# Designing a nanobody against a surface-adhesin protein E-like domain

The target was a surface-adhesin protein E-like domain-containing protein from Pseudomonadota.

Target sequence: MNKLITVILGLLLSSACYASGNWVKIMENEDAVLFLDKDSITQTQVEHVKRAELIFNNKKNAYSTVTVYEINCKSKQDHRVKISDYEKADAQGKLLGSQVINEPLEPADQRAVDLICH

Starting nanobody, numbered sequentially along the chain: QVQLVESGGGSVQAGGSLRLSCVASGDTFSTRTMGWFRQAPGKEREGVAALLIVLGSTYYADSVKGRFTVSLDNAKNTVYLQMNSLKPEDTALYYCAAALSMDIFLVFLNRADYWGQGTQVTVSA

A model of the two together, with the target as the first chain:
């Protein structure tokens, strides 16, 4: 038991140093890339409403933004709930700041709907 | 809440210059990005320039690179757009915008959090 737990933990730490997790690319251009973290997808207490995290990486500067979205899978509308800015790509480094957001729903990106709303 | 007020628009001959100003007021310490958009008659609104407040990095649409410069005066909560070598195709209603995110991709794609009312720029041939 103890040896198996230690080995499993060691392997997980090695993988965490390497991978961005279970992230799917939503958009990319020469300046930036936007990922959906599939492991962040959760059902909220509101019917049809799921929560997910998108990660924005800037290619010209080493910084990133994690945005928490809530998406209504019936109406196919979303809004941002929280934004967190990080010093390095892939949500790494020092947290530069975060803000809770209250904004109206708007039409969601269809790629995000397809990935979040099974 | 953030309020944005643009000024400095007007008419100019092709090859001329204009400087737009946008004064921000309200809860401005929460903003991370400020930028400029424009909308010509019959066209969709498009991003022109953006500035990351904390990092000072600037971004421009290809159509304005080398001609336009965005800058910030933190003491005055004012962002500027210096427009040089103006062309008739630069004629548009110019909007100041602010965002709570450093995600210039979404901000530049017309998803800014606060918008001004716009200032008209007209460039004669």
């Amino acid at each position: 038991m103890n040896k198996l737990i230690t080995v499993i933990l060691g392997l997980l730490l090695s993988s965490a140093c390497y991978a961005s997790g279970n992230w799917v690319k939503i958009m990319e251009n020469e300046d930036a890339v936007l990922f959906l973290d599939k492991d962040s997808i959760t059902q909220t207490q509101v019917e049809h409403v799921k929560r997910a995290e998108l990660i924005f990486n800037n290619k010209k500067n080493a910084y990133s933004t994690v945005t928490v979205y809530e998406i209504n899978c019936k109406s196919k509308q979303d809004h941002r709930v929280k934004i967190s800015d990080y010093e390095k790509a892939d949500a790494q480094g020092k947290l530069l700041g975060s803000q809770v957001i209250n904004e109206p729903l708007e039409p969601a990106d269809q790629r995000a709907v397809d990935l979040i709303c099974h | 809440q953030v309020q944005l007020v643009e000024s400095g628009g007007g008419s100019v001959q092709a090859g001329g210059s204009l400087r737009l100003s946008c004064v921000a007021s309200g809860d401005t310490f929460s903003t991370r990005t400020m930028g400029w958009f424009r909308q010509a008659p019959g066209k969709e609104r498009e991003g022109v320039a953006a500035l990351l407040i904390v990092l000072g990095s600037t971004y421009y649409a290809d159509s304005v690179k080398g001609r336009f410069t965005v800058s910030l005066d933190n003491a005055k909560n004012t962002v500027y757009l210096q427009m040089n070598s103006l062309k008739p195709e630069d004629t548009a209603l110019y909007y100041c915008a602010a965002a709570l995110s450093m995600d210039i991709f979404l901000v530049f794609l017309n998803r800014a959090d606060y918008w001004g009312q716009g200032t008209q720029v007209t460039v004669s041939a």

All structures and outcomes here were computed, so they reflect predictions and not measured affinities.

1. The first variant had glutamate in place of the binder's Leu106, in CDR3. The starting design had no reliable pose, so the leucine had no known partners. The change was predicted to be harmless but no real gain, and was not kept. Glu106 formed a salt bridge with the target's Arg80 and a hydrogen bond to its Tyr69, which apparently was not enough.

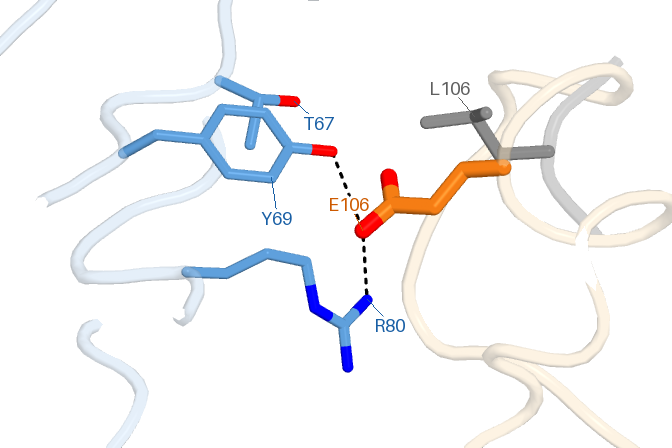
Glutamate in place of Leu106, near the target's Thr67, Tyr69 and Arg80, with the old side chain gray, the new one orange and target residues blue. Each close-up shows one of several predicted models, with close polar atoms joined by dashes; some don't hold up in repeat predictions, and the text doesn't count them.

2. Glycine went in place of both Ser57 in CDR2 and Phe105 in CDR3, neither of which had assignable contacts. This variant came out behind the start in the prediction. It too lacked a dependable pose, so contacts could not explain the result.

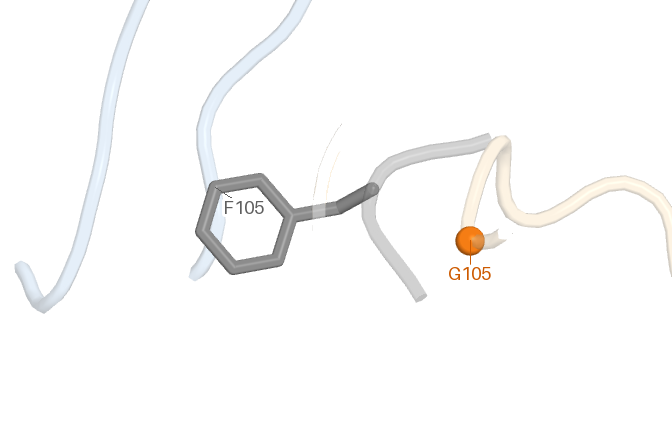
Glycine in place of Phe105, with the old binder laid onto the new pose and no target residue close enough to draw.

3. Glycine in place of Ser57 was next paired with proline in place of Leu100, another CDR3 residue without known partners. The pair was predicted to be harmful. No trustworthy pose emerged, leaving the cause open.

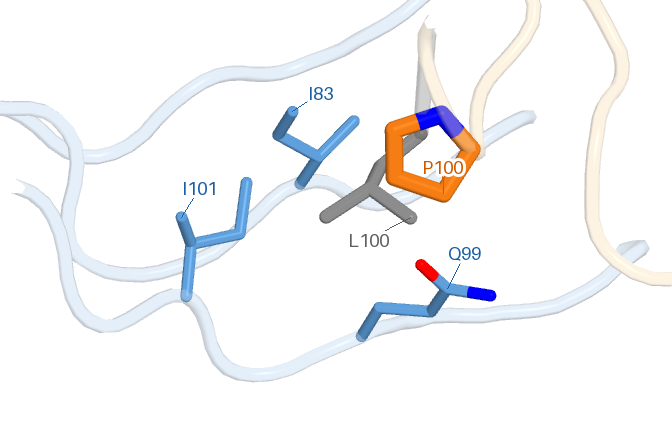
Proline in place of Leu100, with the target's Ile83, Gln99 and Ile101.

4. Still on the starting design, with its contacts undefined, valine went in place of Leu52 in CDR2 and tyrosine in place of Ile104 in CDR3. The variant came out far ahead in the prediction and became the best design so far. Tyr104 lay against the target's Ala32 and Phe56, while Val52 only grazed its Tyr63. An aromatic ring plausibly suited that nonpolar patch, though neither change was tested alone.

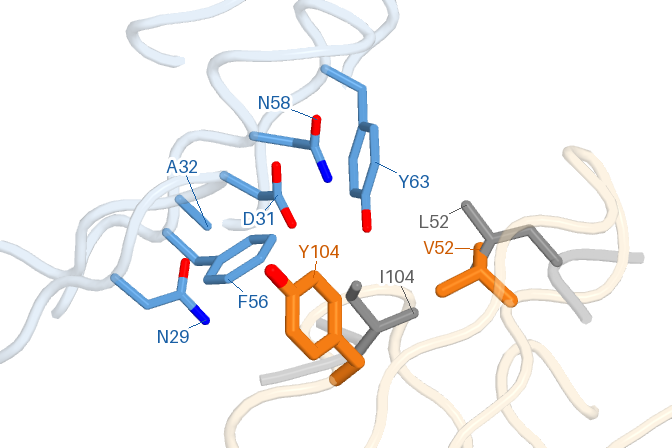
Tyrosine in place of Ile104 and valine in place of Leu52, with the target's Ala32, Phe56 and Tyr63 among the residues shown.

5. Building on that design, glycine went in place of Leu100, which rested on the target's Gln99, and phenylalanine in place of Leu109, which touched its Met27. These CDR3 changes were expected to reduce affinity greatly, and the pose became uncertain. Glycine may have removed packing and loosened the loop, or the ring may have fitted poorly.

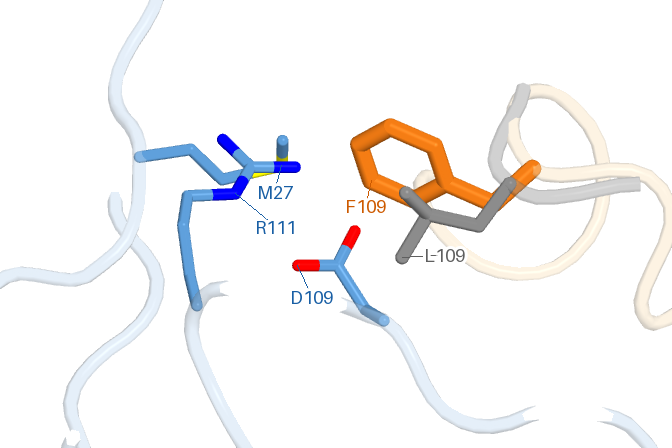
Phenylalanine in place of the binder's Leu109, near the target's Met27, Asp109 and Arg111.

6. Proline was tried in place of Asp113, a CDR3 residue that formed a salt bridge with the target's Arg80 while lying near its like-charged Glu103. The variant fell far behind in the prediction, with no reliable pose. Proline has neither a charge nor a backbone amide hydrogen, so it probably cost the salt bridge and may also have distorted the loop.

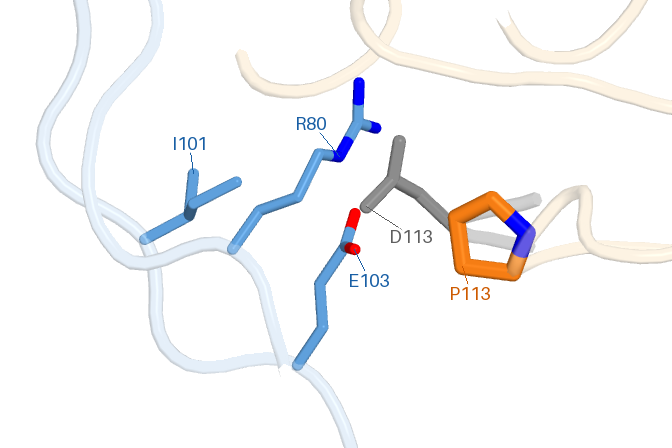
Proline in place of Asp113, with the target's Arg80, Ile101 and Glu103.

7. This variant had glutamate in place of Leu55 in CDR2 and asparagine in place of Phe105. The leucine had leaned on the target's Asn61 and Tyr63, and the phenylalanine had covered its Met27, Glu28, Asn29, Ala32, Val33, Leu34 and Phe56. The prediction was that the pair would be very harmful. No convincing pose remained, perhaps because two greasy packing residues had turned polar at once.

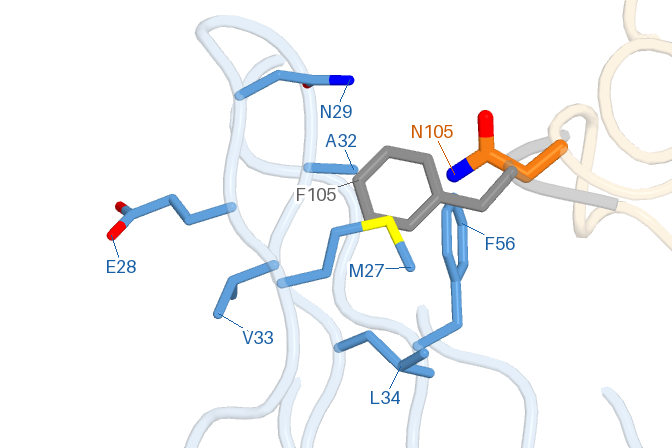
Asparagine in place of Phe105, amid target residues including Met27, Ala32, Leu34 and Phe56.

8. Glycine went in place of Asp103, which sat against the target's Phe56 and Thr65, and threonine in place of Tyr104, which covered its Ala32 and Phe56. A large reduction in affinity was expected. The pose shifted: Gly103 made a backbone hydrogen bond to Thr65, and Thr104 hardly reached Phe56. The binder's Ser57 and Phe108 found the target's Asn61 and Phe56, respectively, but Leu55 left Asn61, and Phe105 left Met27 and Glu28. The smaller side chains seemed unable to hold the loop in position.

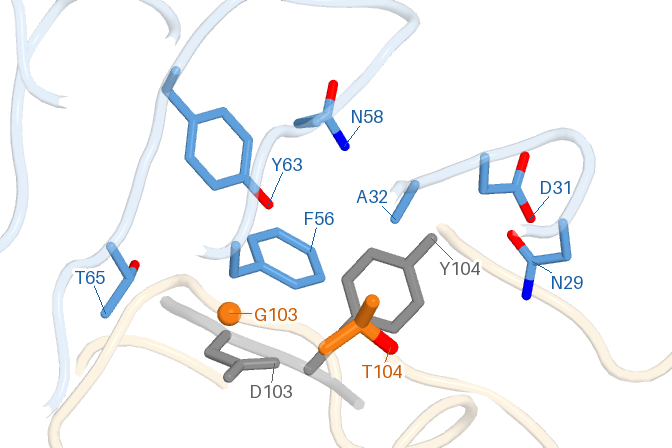
Threonine in place of Tyr104 and glycine in place of Asp103, near the target's Ala32, Phe56 and Thr65.

9. Four CDR3 changes came together: tyrosine in place of Ser101, tryptophan in place of Tyr104, glutamate in place of Phe105 and glutamine in place of Asp113. The old residues had met, in turn, the target's Ile83, its Ala32 and Phe56, the patch around Leu34, and Arg80. In the prediction this variant came out far behind, without a settled pose. A charge on the nonpolar patch was one likely cause, but no change could be singled out.

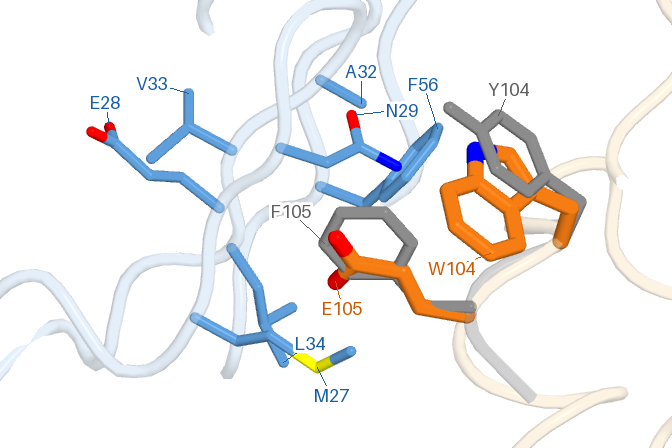
Glutamate in place of Phe105 and tryptophan in place of Tyr104, laid onto the earlier design's pose near the target's Met27, Leu34 and Phe56.

10. Glutamate went in place of Tyr104, the ring on the target's Ala32 and Phe56, and lysine in place of the binder's Arg111 in CDR3. That arginine had formed salt bridges with the target's Asp78 and Glu106 and a hydrogen bond to its Pro107 backbone. The changes were predicted to be very harmful, and the pose was no longer dependable. Ring packing was presumably lost, and lysine, although positive, may not have matched arginine's ability to hold several partners.

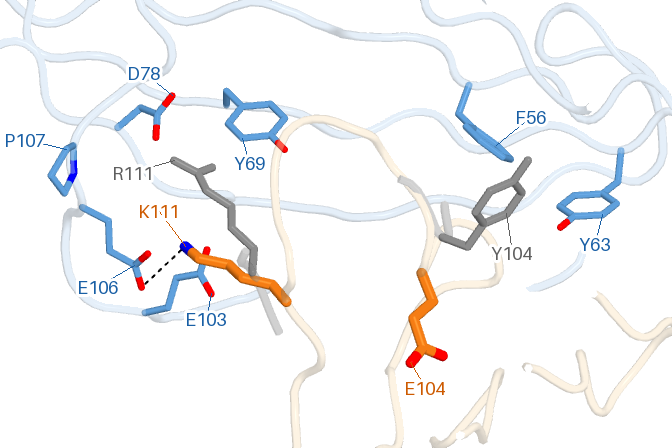
Glutamate in place of Tyr104 and lysine in place of Arg111, with the target's Phe56, Asp78, Glu106 and Pro107.

11. Two acids became amides, with asparagine in place of Asp103, beside the target's Phe56 and Thr65, and glutamine in place of Asp113, the partner of its Arg80. Affinity was expected to drop sharply. No reliable pose was found. As with proline at position 113, losing the salt bridge was a plausible cause.

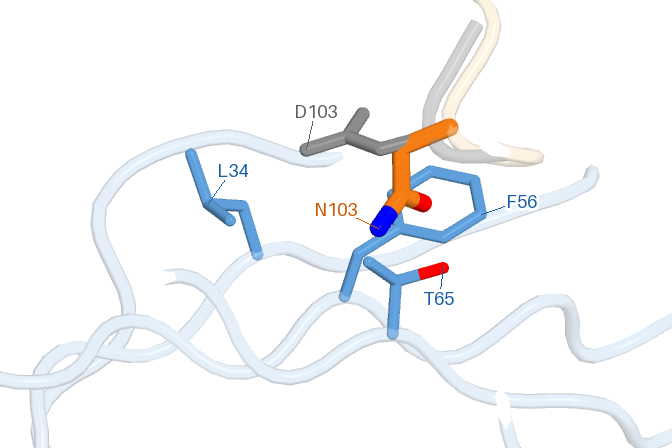
Asparagine in place of Asp103, laid onto the earlier design's pose near the target's Leu34, Phe56 and Thr65.

12. Tyrosine was put in place of Leu55, which lay against the target's Asn61 and Tyr63. This single change was expected to enhance affinity greatly, and it was carried into the best design so far. Tyr55 kept the same partners, while the binder's Phe105 lost touch with the target's Glu28. The contacts alone did not explain the gain, though a broad ring may have fitted Tyr63 better than leucine did.

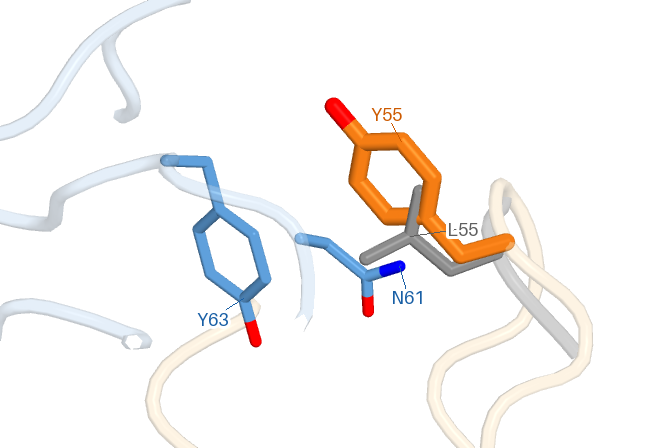
Tyrosine in place of Leu55, with the target's Asn61 and Tyr63.

13. The next variant combined arginine in place of Val54 in CDR2, asparagine in place of Asp103, glutamate in place of Leu106 and isoleucine in place of Val107. Neither valine had a steady contact, while Asp103 touched the target's Phe56 and Thr65 and Leu106 rested on its Arg80. It came out ahead in the prediction, and all four changes were kept.

Arg54 reached the target's Leu96, Glu106 formed a salt bridge with Arg80, Asn103 retained the aspartate's partners, and Ile107 made no lasting contact. The binder's Tyr104 also gained a hydrogen bond to the target's Asn29. Charge pairing may have contributed, but Glu106 alone had not improved the start, and the credit could not be divided. The tolerance of Asn103 here pointed to Gln113 as the likelier problem in variant 11.

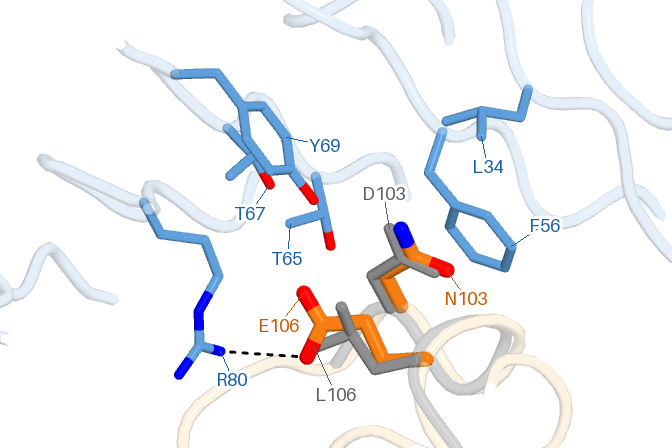
Asparagine in place of Asp103 and glutamate in place of Leu106, near the target's Phe56, Thr65, Tyr69 and Arg80.

14. Arginine went in place of Ser101, a small residue tucked against the target's Ile83. The change was predicted to be very harmful. Arg101 still touched Ile83 but brought positive charge close to the target's Arg80. The binder also lost the Asp113 salt bridge to Arg80 and the Tyr104 hydrogen bond to Asn29, suggesting that repulsion and bulk had unsettled the loop.

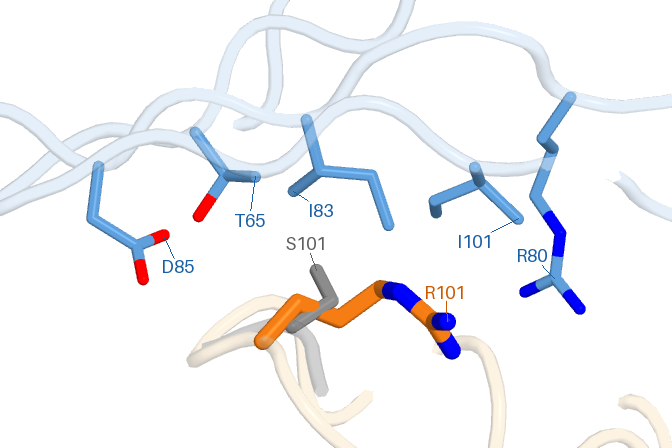
Arginine in place of Ser101, with the target's Arg80, Ile83 and Asp85.

15. This variant carried arginine in place of Ser30 in CDR1, lysine in place of Asn103, tyrosine in place of Phe105 and phenylalanine in place of Leu109. Ser30 had made a backbone hydrogen bond to the target's Gln99, and the others had met its Phe56 and Thr65, the patch around Leu34, and Met27, respectively. The prediction placed it far behind the best design so far, with no trustworthy pose. Every replacement was larger, so crowding was possible, but the cause stayed unresolved.

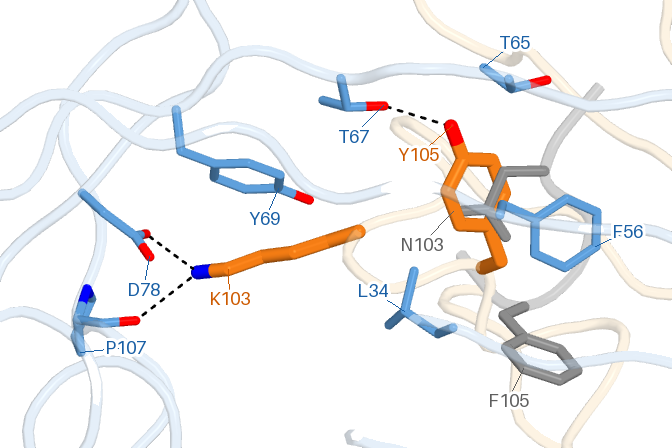
Tyrosine in place of Phe105 and lysine in place of Asn103, with target residues including Leu34, Phe56 and Thr65.

16. Valine was tried in place of Leu109, the binder's contact with the target's Met27. It was predicted to be harmless, with no clear benefit, and leucine stayed. Val109 still touched Met27, and the binder's Thr58 gained a backbone hydrogen bond to the target's Lys60. A smaller aliphatic side chain apparently sufficed here.

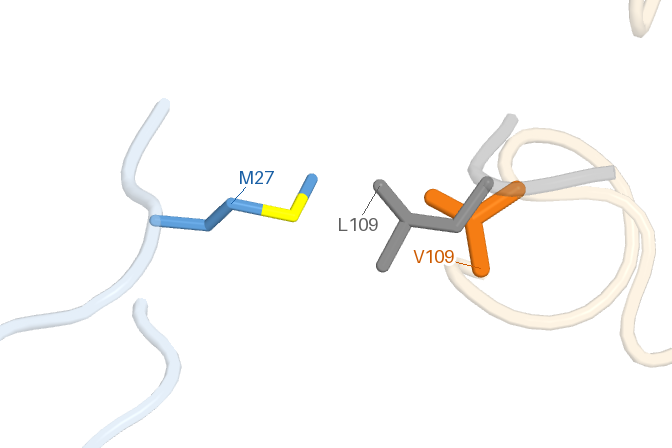
Valine in place of Leu109, beside the target's Met27.

17. Asparagine went in place of Phe105, now as the only change. The ring had spanned the target's Met27, Asn29, Ala32, Val33, Leu34 and Phe56. This was expected to reduce affinity. Asn105 merely brushed Met27 and Phe56, while the binder's Tyr104 lost its hydrogen bond to Asn29 and Leu109 came away from Met27. The ring therefore seemed both to cover the patch and to steady its neighbors.

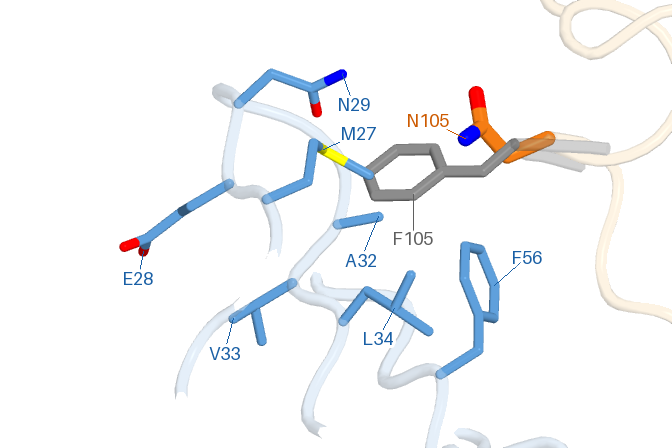
Asparagine in place of Phe105, with the target's Met27, Asn29, Leu34 and Phe56.

18. Aspartate went in place of Asn103, which touched the target's Phe56 and Thr65, and glutamate in place of Tyr104, which lay on Ala32 and Phe56 and hydrogen-bonded to Asn29. The variant came out far behind in the prediction. Asp103 kept the same partners. Glu104 still touched Phe56 and formed hydrogen bonds to the target's Asn58 and Tyr63, but no longer met Ala32 or Asn29. The binder's Thr58 gained a backbone hydrogen bond to the target's Lys60. Because aspartate had served at position 103 before, losing the ring was the likelier cause, and the new polar contacts did not compensate.

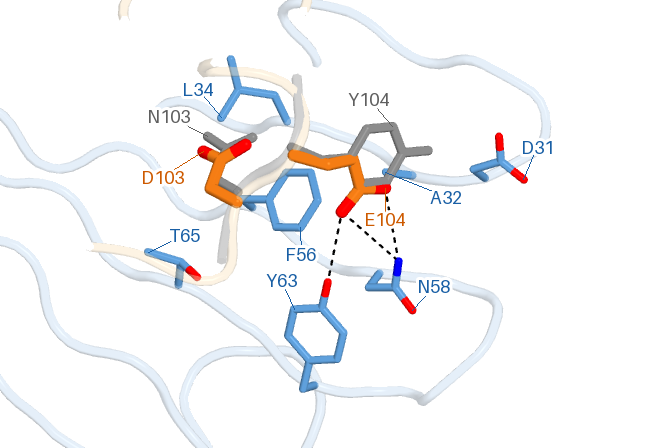
Glutamate in place of Tyr104 and aspartate in place of Asn103, near the target's Ala32, Phe56, Asn58 and Tyr63.

The best design overall was variant 13, which came out far ahead of the start in the prediction and had a confidently modelled interface. It differed from the start by Val52, Arg54, Tyr55, Asn103, Tyr104, Glu106 and Ile107.

Final sequence: QVQLVESGGGSVQAGGSLRLSCVASGDTFSTRTMGWFRQAPGKEREGVAALVIRYGSTYYADSVKGRFTVSLDNAKNTVYLQMNSLKPEDTALYYCAAALSMNYFEIFLNRADYWGQGTQVTVSA

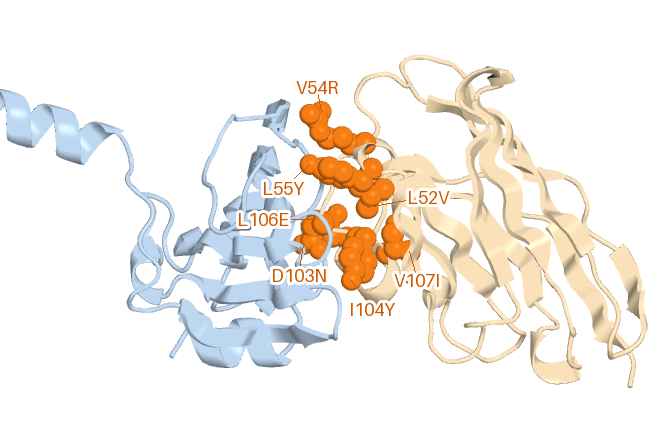
The whole final complex, with the target pale blue, the binder pale orange and side chains that differ from the start as orange spheres.

The predictions favored aromatic rings at three binder positions: phenylalanine at 105 over the target's Met27, Leu34 and Phe56, tyrosine at 104 on Ala32 and Phe56, and tyrosine at 55 against Asn61 and Tyr63. Single changes supported the choices at 55 and 105, while the case for 104 rested on combinations. Leucine or valine suited position 109, and asparagine or aspartate was accommodated at 103.

Around this core, the favored design matched the target's charges. Its Asp113 and Glu106 paired with the target's Arg80, its Arg111 with Asp78 and Glu103, and its Arg32 with Asp85. Backbone hydrogen bonds tied the binder's Ser30 and Leu100 to the target's Gln99, and Met102 to Tyr63 and Asp85, although Arg32 and Met102 were never varied. The predictions argued against trading the rings for small or acidic side chains, giving up the aspartate at 113, or replacing the small serine at 101 with a bulky positive residue near the target's Arg80.